Q: The target is the outer-membrane lipoprotein LolB from Sphaerotilaceae, possibly just one domain of it: MRVAALLLSLALAGCAQLPRAPVGDTAEAHLSGRLSVSVAGTVHNRGTGGAASFELFGDPQAGRLELTSPLGTLIARATWRPGMVSLQTPDGERRFDDLDSLTREMLGETVPVAALFDWLKARPWPAAPHQQTASGFEQLGWRIEPKLPALVATRVAEPVVTLRARLDEAP

The starting design is a 67-residue minibinder: DDDDDEDIDEEFRRAQRNMPENMINFMMDFMEKFEENGGKVDPKEMRRFMLRMSIFMAMFLASLEQQ

Here is the predicted structure of the unmutated complex.
Amino acid sequence: MRVAALLLSLALAGCAQLPRAPVGDTAEAHLSGRLSVSVAGTVHNRGTGGAASFELFGDPQAGRLELTSPLGTLIARATWRPGMVSLQTPDGERRFDDLDSLTREMLGETVPVAALFDWLKARPWPAAPHQQTASGFEQLGWRIEPKLPALVATRVAEPVVTLRARLDEAP
Amino acid sequence: DDDDDEDIDEEFRRAQRNMPENMINFMMDFMEKFEENGGKVDPKEMRRFMLRMSIFMAMFLASLEQQ
Repeated sequence: MRVAALLLSLALAGCAQLPRAPVGDTAEAHLSGRLSVSVAGTVHNRGTGGAASFELFGDPQAGRLELTSPLGTLIARATWRPGMVSLQTPDGERRFDDLDSLTREMLGETVPVAALFDWLKARPWPAAPHQQTASGFEQLGWRIEPKLPALVATRVAEPVVTLRARLDEAP
Repeated sequence: DDDDDEDIDEEFRRAQRNMPENMINFMMDFMEKFEENGGKVDPKEMRRFMLRMSIFMAMFLASLEQQ
């Protein structure tokens, strides 16, 4: 009902559409760039991986991670807030209990997406212990090597997963 | 002489160029597991496979848009 009223209102105003506030220009946490993931081969599995542009919005309690093509085609969008975690793909939308469940379904391994907000700023996530290394730190079973605007995060357990990110602008 | 733009762009480009092989490898690993299990797959594993294939297909199509 309300959607039909909105569409009629836009038709009456002609084809001019008012954009929403630019997402990439807000004062809220917003990180964007390129992301690649590689999974090393083992004796039991072949290696694999993928690459996409990403945008990360919000904070660990409520946020959004969007993966897109260079032309803006949606690959995947994860959205979370208290009591709700969802993943949208071209095939539809699925709900999850938490971000850990979402990443385990997507990647086969839990990835602490909430920690990315700090890792992409070259610092440990405050919610978990860390150890310093020669090239950065280790946290949650990942070796984090920040060289901003680039980040390399490697899960040390087999199969080794390497996440590489490059920010469009250093935070 | 270390140029951060060139190193990272090359890794990203390599990942994009490897997308067809990466997708094929993921499919082959699933098919081998399927055959080892006598053609039976846990429904939860099938859902997981379909989700990951959907993401791989979207990334593959995205890499073709760059061509």

How does it sit on the target?

A: It has two helices joined by a loop, and the prediction cannot place it on LolB with confidence. Every structure and every effect on binding here is a computational judgement of a modelled interface, not a measurement.

Q: F to Y at binder position 12: good idea or bad idea for binding?

A: Good idea; predicted affinity rises. The design now settles into a pose, with Y12 of the first helix against the target's strand residues R34, L35, A51 and A52. Tyrosine adds only a hydroxyl, which may suit a patch that mixes small nonpolar groups with an arginine. This mutant becomes the running best.

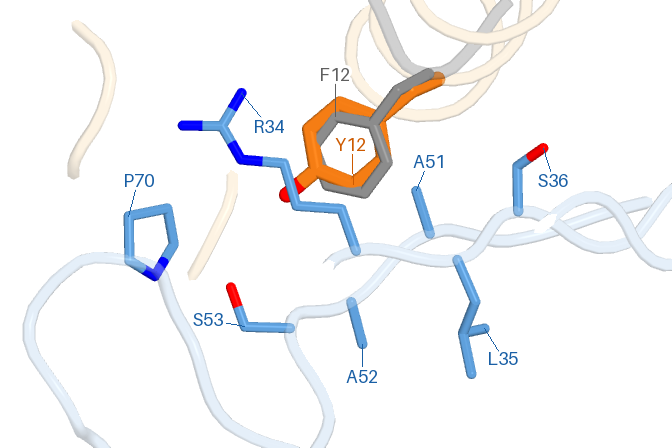
F to Y at position 12 near target R34, L35, A51 and A52, with the old side chain gray, the new one orange and target residues blue. The close-ups each come from a single predicted structure, whose polar contacts are dashed; the text counts only contacts that most of the models share.

Q: Do N to S at position 22, M to L at 28 and F to M at 56 leave binding unchanged?

A: No, predicted binding goes up, and all three are carried forward. In the first helix, S22 keeps asparagine's contact with target T48 and its hydrogen bond to the G49 backbone, while L28 rests on target R46 as methionine does. In the second helix, position 56 only grazes T48 and G49 either way. These contacts don't explain the gain, and no single substitution can take the credit.

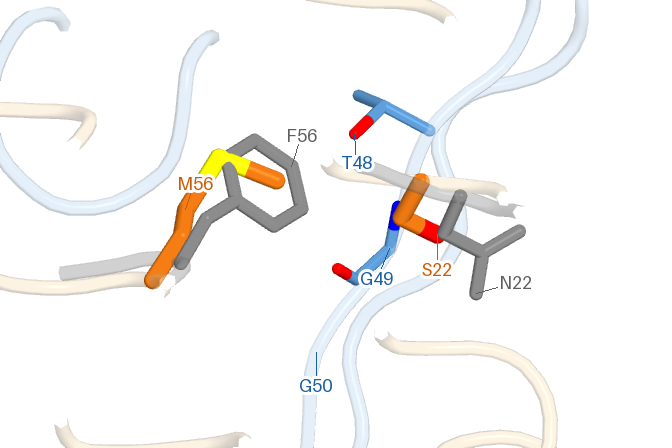
N to S at position 22 and F to M at 56, with target T48, G49 and G50.

Q: Would you expect D to Y at position 29 to destabilise the complex?

A: Yes, it is predicted to be greatly destabilised, with no reliable pose left. D29, in the first helix, touches target loop residues N45 and R46, making both a salt bridge and a backbone hydrogen bond to R46. A bulky, neutral tyrosine cannot supply that charge pairing, which probably anchors the loop.

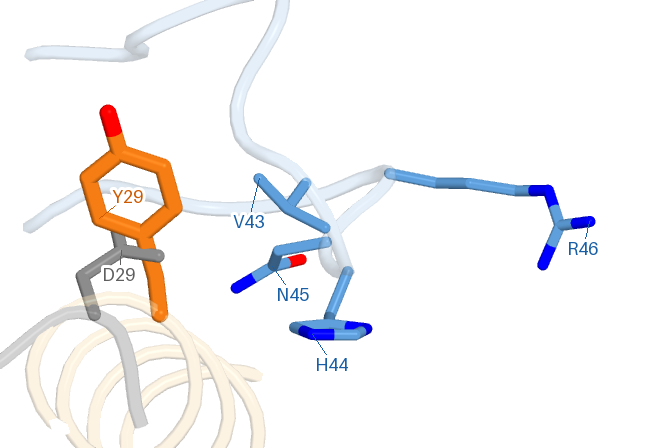
D to Y at position 29, beside target N45 and R46.

Q: Y to N at position 12: keep or toss, binding-wise?

A: Toss; predicted binding worsens sharply and the pose becomes uncertain. Asparagine is probably too short to cover target R34, L35, A51 and A52. Since phenylalanine also gives no dependable pose, the site seems to want a ring and a polar tip together.

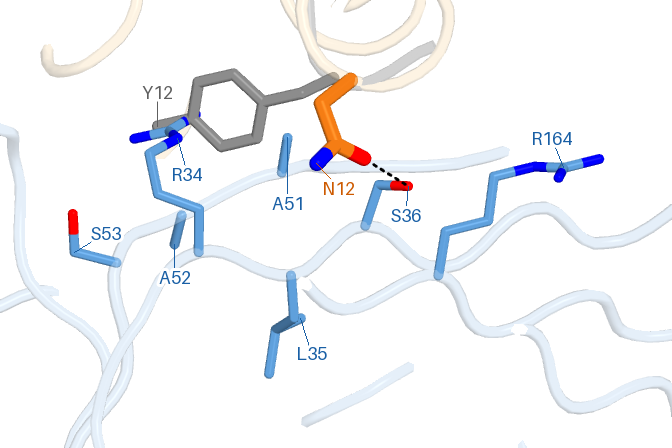
Y to N at position 12, with target R34, L35, A51 and A52.

Q: How does binding shift, if at all, with A to W at position 62?

A: It is predicted to shift far downward. A62, in the second helix, sits against the target's loop residue S69. With tryptophan the model cannot settle on a placement, which suggests that a gap fitting a methyl group has no room for a double ring.

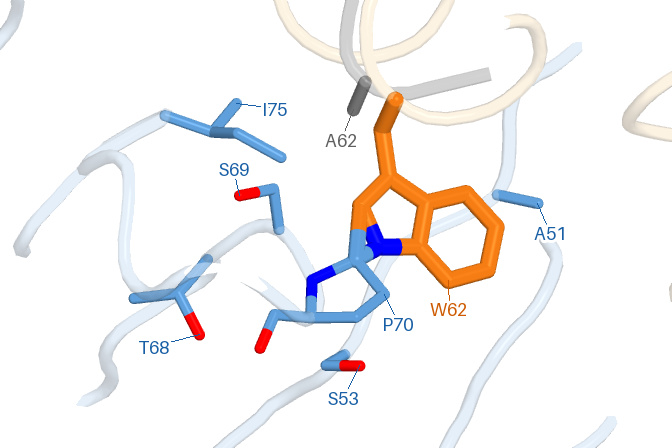
A to W at position 62, near target S69, P70 and I75.

Q: Does L to Y at position 28 give the target a stronger partner than the running best?

A: No, a much weaker one by prediction. Leucine lies against target R46, whereas the tyrosine mutant has no clear docking position. Methionine also makes that contact, so the site may accept aliphatic chains more readily than a rigid ring.

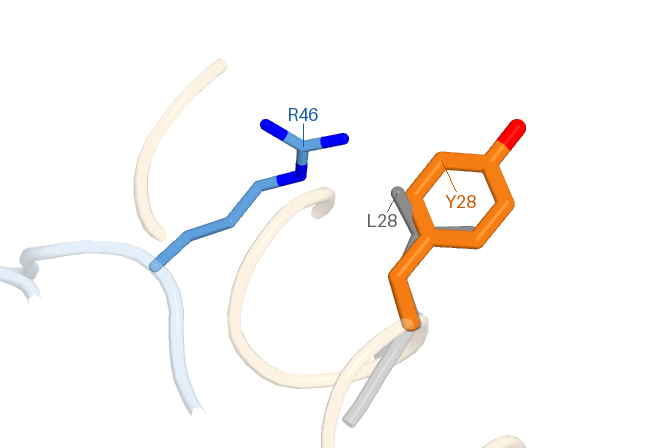
L to Y at position 28, next to target R46.

Q: I to F at position 8: good idea or bad idea?

A: Good idea; modelled affinity rises. In the first helix, isoleucine touches target A150 and R164, while phenylalanine reaches R34, R164, A165 and R166. A flat ring can lie against arginine side chains, and that broader coverage plausibly outweighs the loss of a salt bridge between binder D9 and target R166. F8 joins the running best.

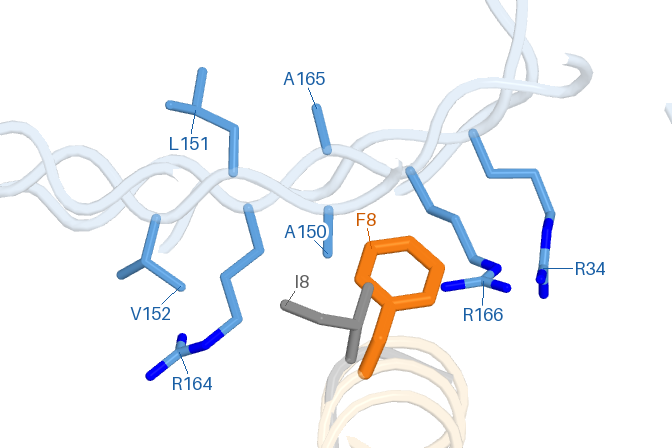
I to F at position 8, among target R34, R164, A165 and R166.

Q: Do E to L at position 11, Q to R at 16 and L to G at 51 leave binding unchanged?

A: No, computed binding goes down steeply. In the first helix, L11 still touches target R164, and position 16 trades a glancing contact with A51 for packing on P70. In the second, L51 rests on target L87 and E105, but glycine only skims R94 and E105. Binder I55 moves from target A76 to E105, and binder R48 and E65 lose their packing on E105 and P70 respectively. Glycine removes a side chain and tends to weaken helices, making it a suspect, though the substitutions are not separated.

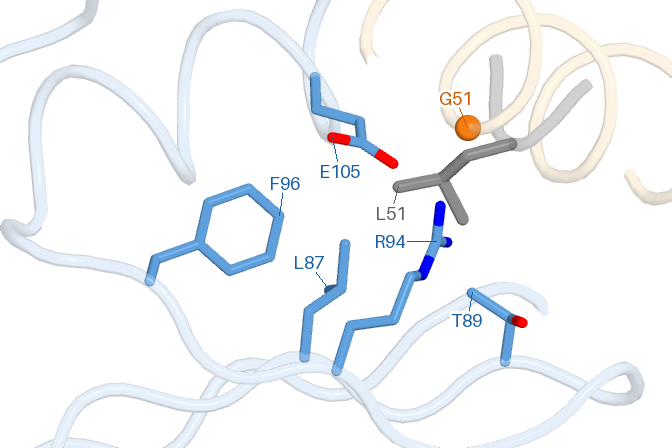
L to G at position 51, with target L87, R94 and E105.

Q: Would you expect R to Q at position 47 to destabilise the complex?

A: No, predicted stability stays about the same. R47, in the second helix, puts a positive charge near target R94, and glutamine just brushes that residue. Binder M19 also picks up target G50. The like charges apparently cost little, and the running best keeps R47.

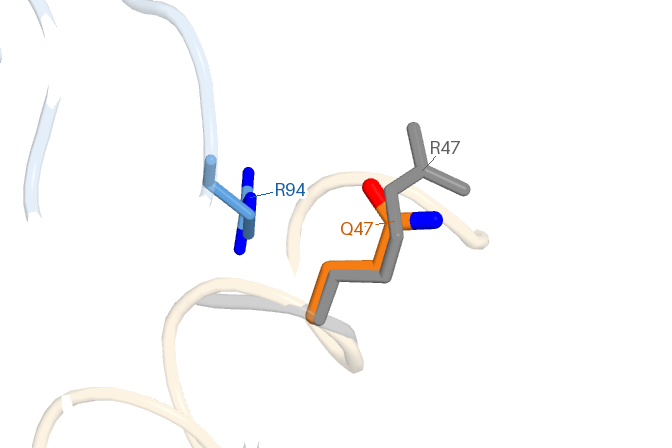
R to Q at position 47 near target R94, with the old binder laid onto the new pose.

Q: L to I at position 28, E to Q at 32 and E to F at 65: keep or toss?

A: Toss; predicted binding is far worse, and no trustworthy pose remains. In the running best, L28 packs on target R46 and E32, also in the first helix, forms a salt bridge with it. E65, in the second helix, lies on target P70 and L71 and hydrogen-bonds to S69 and the L71 backbone. The mutant alters shape at 28 and removes charge at 32 and 65, so the blame cannot be assigned.

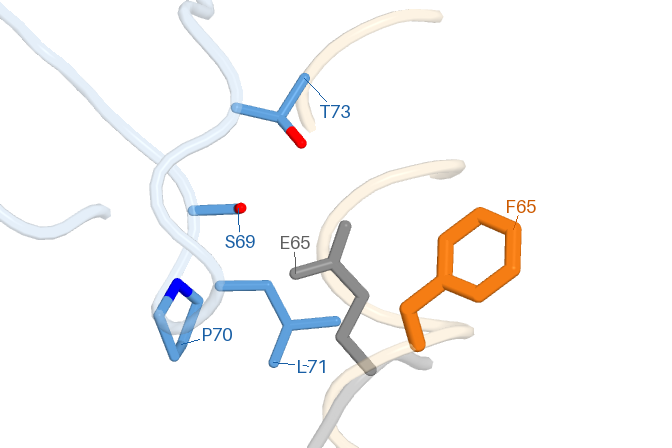
E to F at position 65, beside target S69, P70 and L71.

Q: How does binding shift with E to M at position 65?

A: It hardly shifts in the prediction. Methionine gives up the hydrogen bonds but keeps the packing on target P70 and L71, and binder M19 gains contact with target G50. Those bonds therefore look dispensable when a flexible chain covers the loop. The running best retains E65.

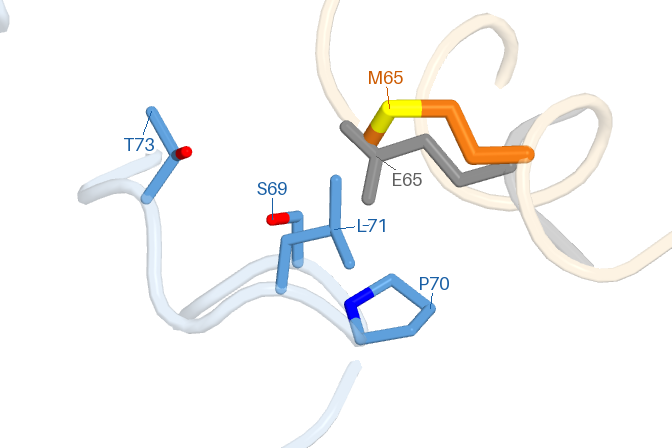
E to M at position 65, with target S69, P70 and L71.

Q: Do A to V at position 15, D to S at 42 and R to A at 48 make a stronger partner than the running best?

A: Yes, a stronger one by prediction, and all three are kept. In the first helix, valine fits against target S36, G50 and A51, which alanine scarcely reaches. Position 42, in the binder's loop, has no consistent target contact either way, and position 48, in the second helix, largely lets go of target E105. Binder D5 and M19 gain contacts with target R166 and G50 respectively. Valine filling space over small residues is an appealing explanation, but no mutant isolates it.

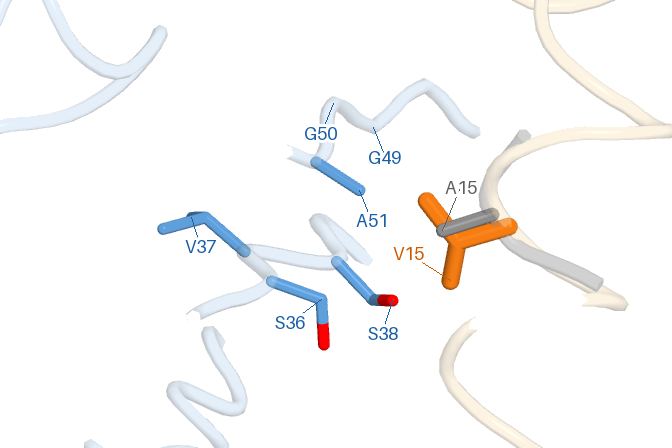
A to V at position 15, over target S36, G50 and A51.

Q: S to L at position 54: good idea or bad idea?

A: Bad idea; predicted binding drops heavily, and the placement becomes unreliable. S54, in the second helix, has only faint contact with the target's loop residue D91. That alone doesn't explain the loss, though a larger, greasy side chain may crowd the aspartate.

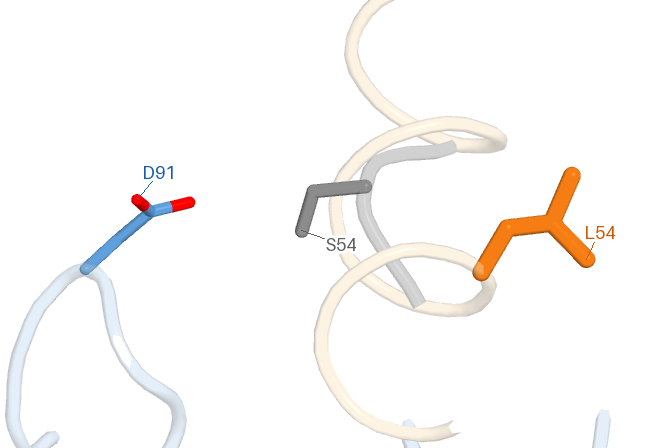
S to L at position 54 near target D91, with the mutant laid onto the earlier design's pose.

Q: Does E to D at position 32 leave binding unchanged?

A: Yes, essentially unchanged in the model. The shorter aspartate still forms the salt bridge with target R46, so the exact length of the acid seems unimportant. E32 stays.

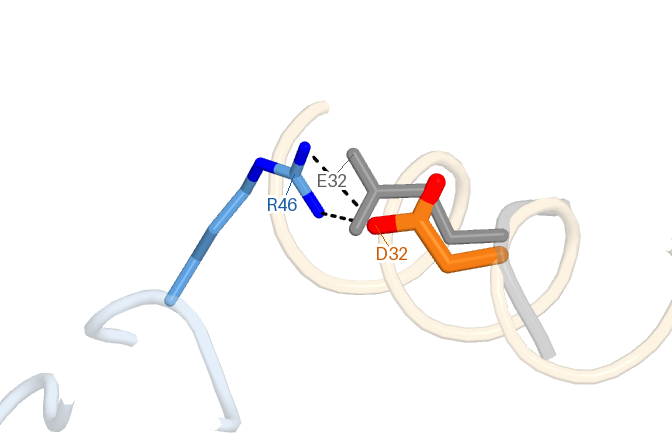
E to D at position 32, beside target R46.

Q: Would you expect A to E at position 58 to destabilise the complex?

A: Yes, severely, according to the prediction. A58, in the second helix, packs on target I75. Glutamate instead hydrogen-bonds to target S69 and T73, while binder R52 loses its packing on target E105 and binder R47 moves away from target R94. The new bonds probably cannot pay for putting a long, charged chain into a snug nonpolar spot.

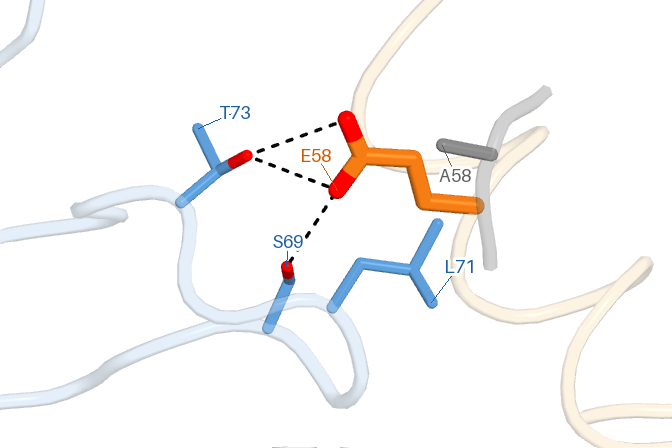
A to E at position 58 near target S69, L71 and T73, with the old binder laid onto the new pose.

Q: E to Q at position 11, M to L at 59 and Q to D at 66: keep or toss?

A: Either; predicted binding is about the same, so the running best stands. Q11 still touches target R164. In the second helix, L59 keeps target I75 but loses G50, and D66 stays on P70. Binder Y12 gains a hydrogen bond to the target's A52 backbone, and binder S54 gains one to D91. Meanwhile binder M19 leaves target G50, and binder S22 loses its backbone hydrogen bond with T48. The gains and losses may cancel.

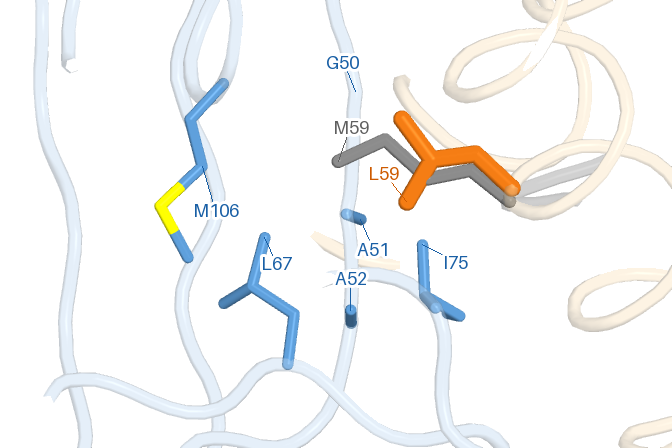
M to L at position 59, with target G50, L67 and I75.

Q: How does binding shift with E to Q at position 11 alone?

A: It doesn't shift appreciably in the model. Glutamine packs on target R164 as glutamate does, and binder D7 forms a salt bridge with that arginine, perhaps standing in for the removed charge. This substitution is not carried forward.

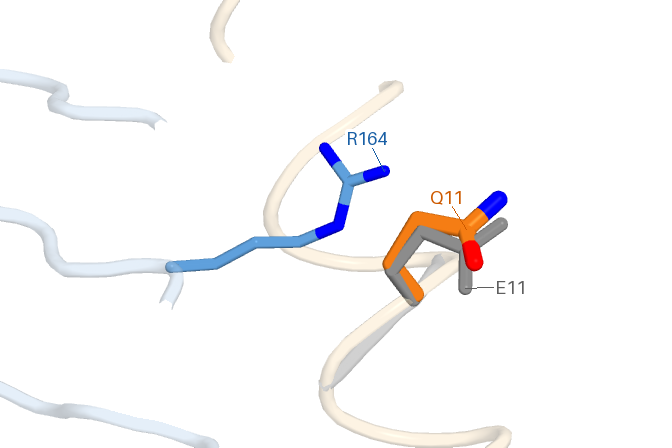
E to Q at position 11, next to target R164.

Q: Which design comes out best overall?

A: The one carrying F8, Y12, V15, S22, L28, S42, A48 and M56. It is predicted to bind far better than the starting design, with a confidently modelled interface.

Its sequence is: DDDDDEDFDEEYRRVQRNMPESMINFMLDFMEKFEENGGKVSPKEMRAFMLRMSIMMAMFLASLEQQ

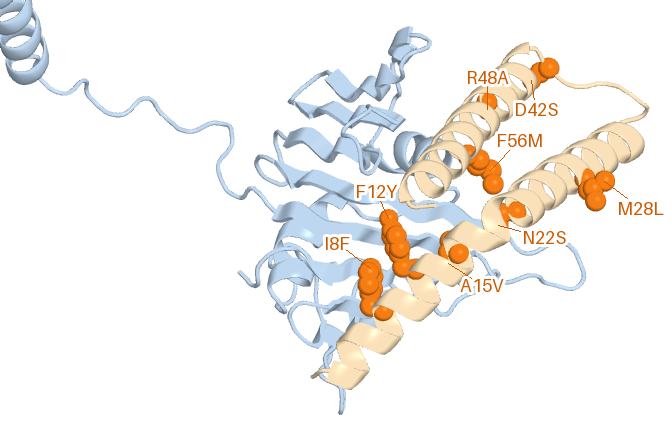
The whole final complex, with the target pale blue, the binder pale orange and side chains that differ from the start as orange spheres.

Q: What does this target want from a binder?

A: Along the first helix, the predictions favor aromatic rings on the target's strands: phenylalanine at binder position 8 among R34, R164 and R166, and tyrosine at 12 over R34, L35, A51 and A52. Those have the clearest support, while valine at 15 and serine at 22 are backed only in combinations. Around target R46, the favored arrangement is leucine at 28, aspartate at 29 and either acid at 32.

Along the second helix, the predictions favor small residues: serine at 54 near target D91, and alanines at 58 and 62 against I75 and S69. Leucine at 51, on target L87 and E105, looks worth preserving. Binder positions 11, 47 and 65 each tolerate a neutral replacement with little predicted effect. The things to avoid are asparagine at 12, tyrosine at 28 or 29, and bulkier side chains at 54, 58 or 62, even one that offers new hydrogen bonds.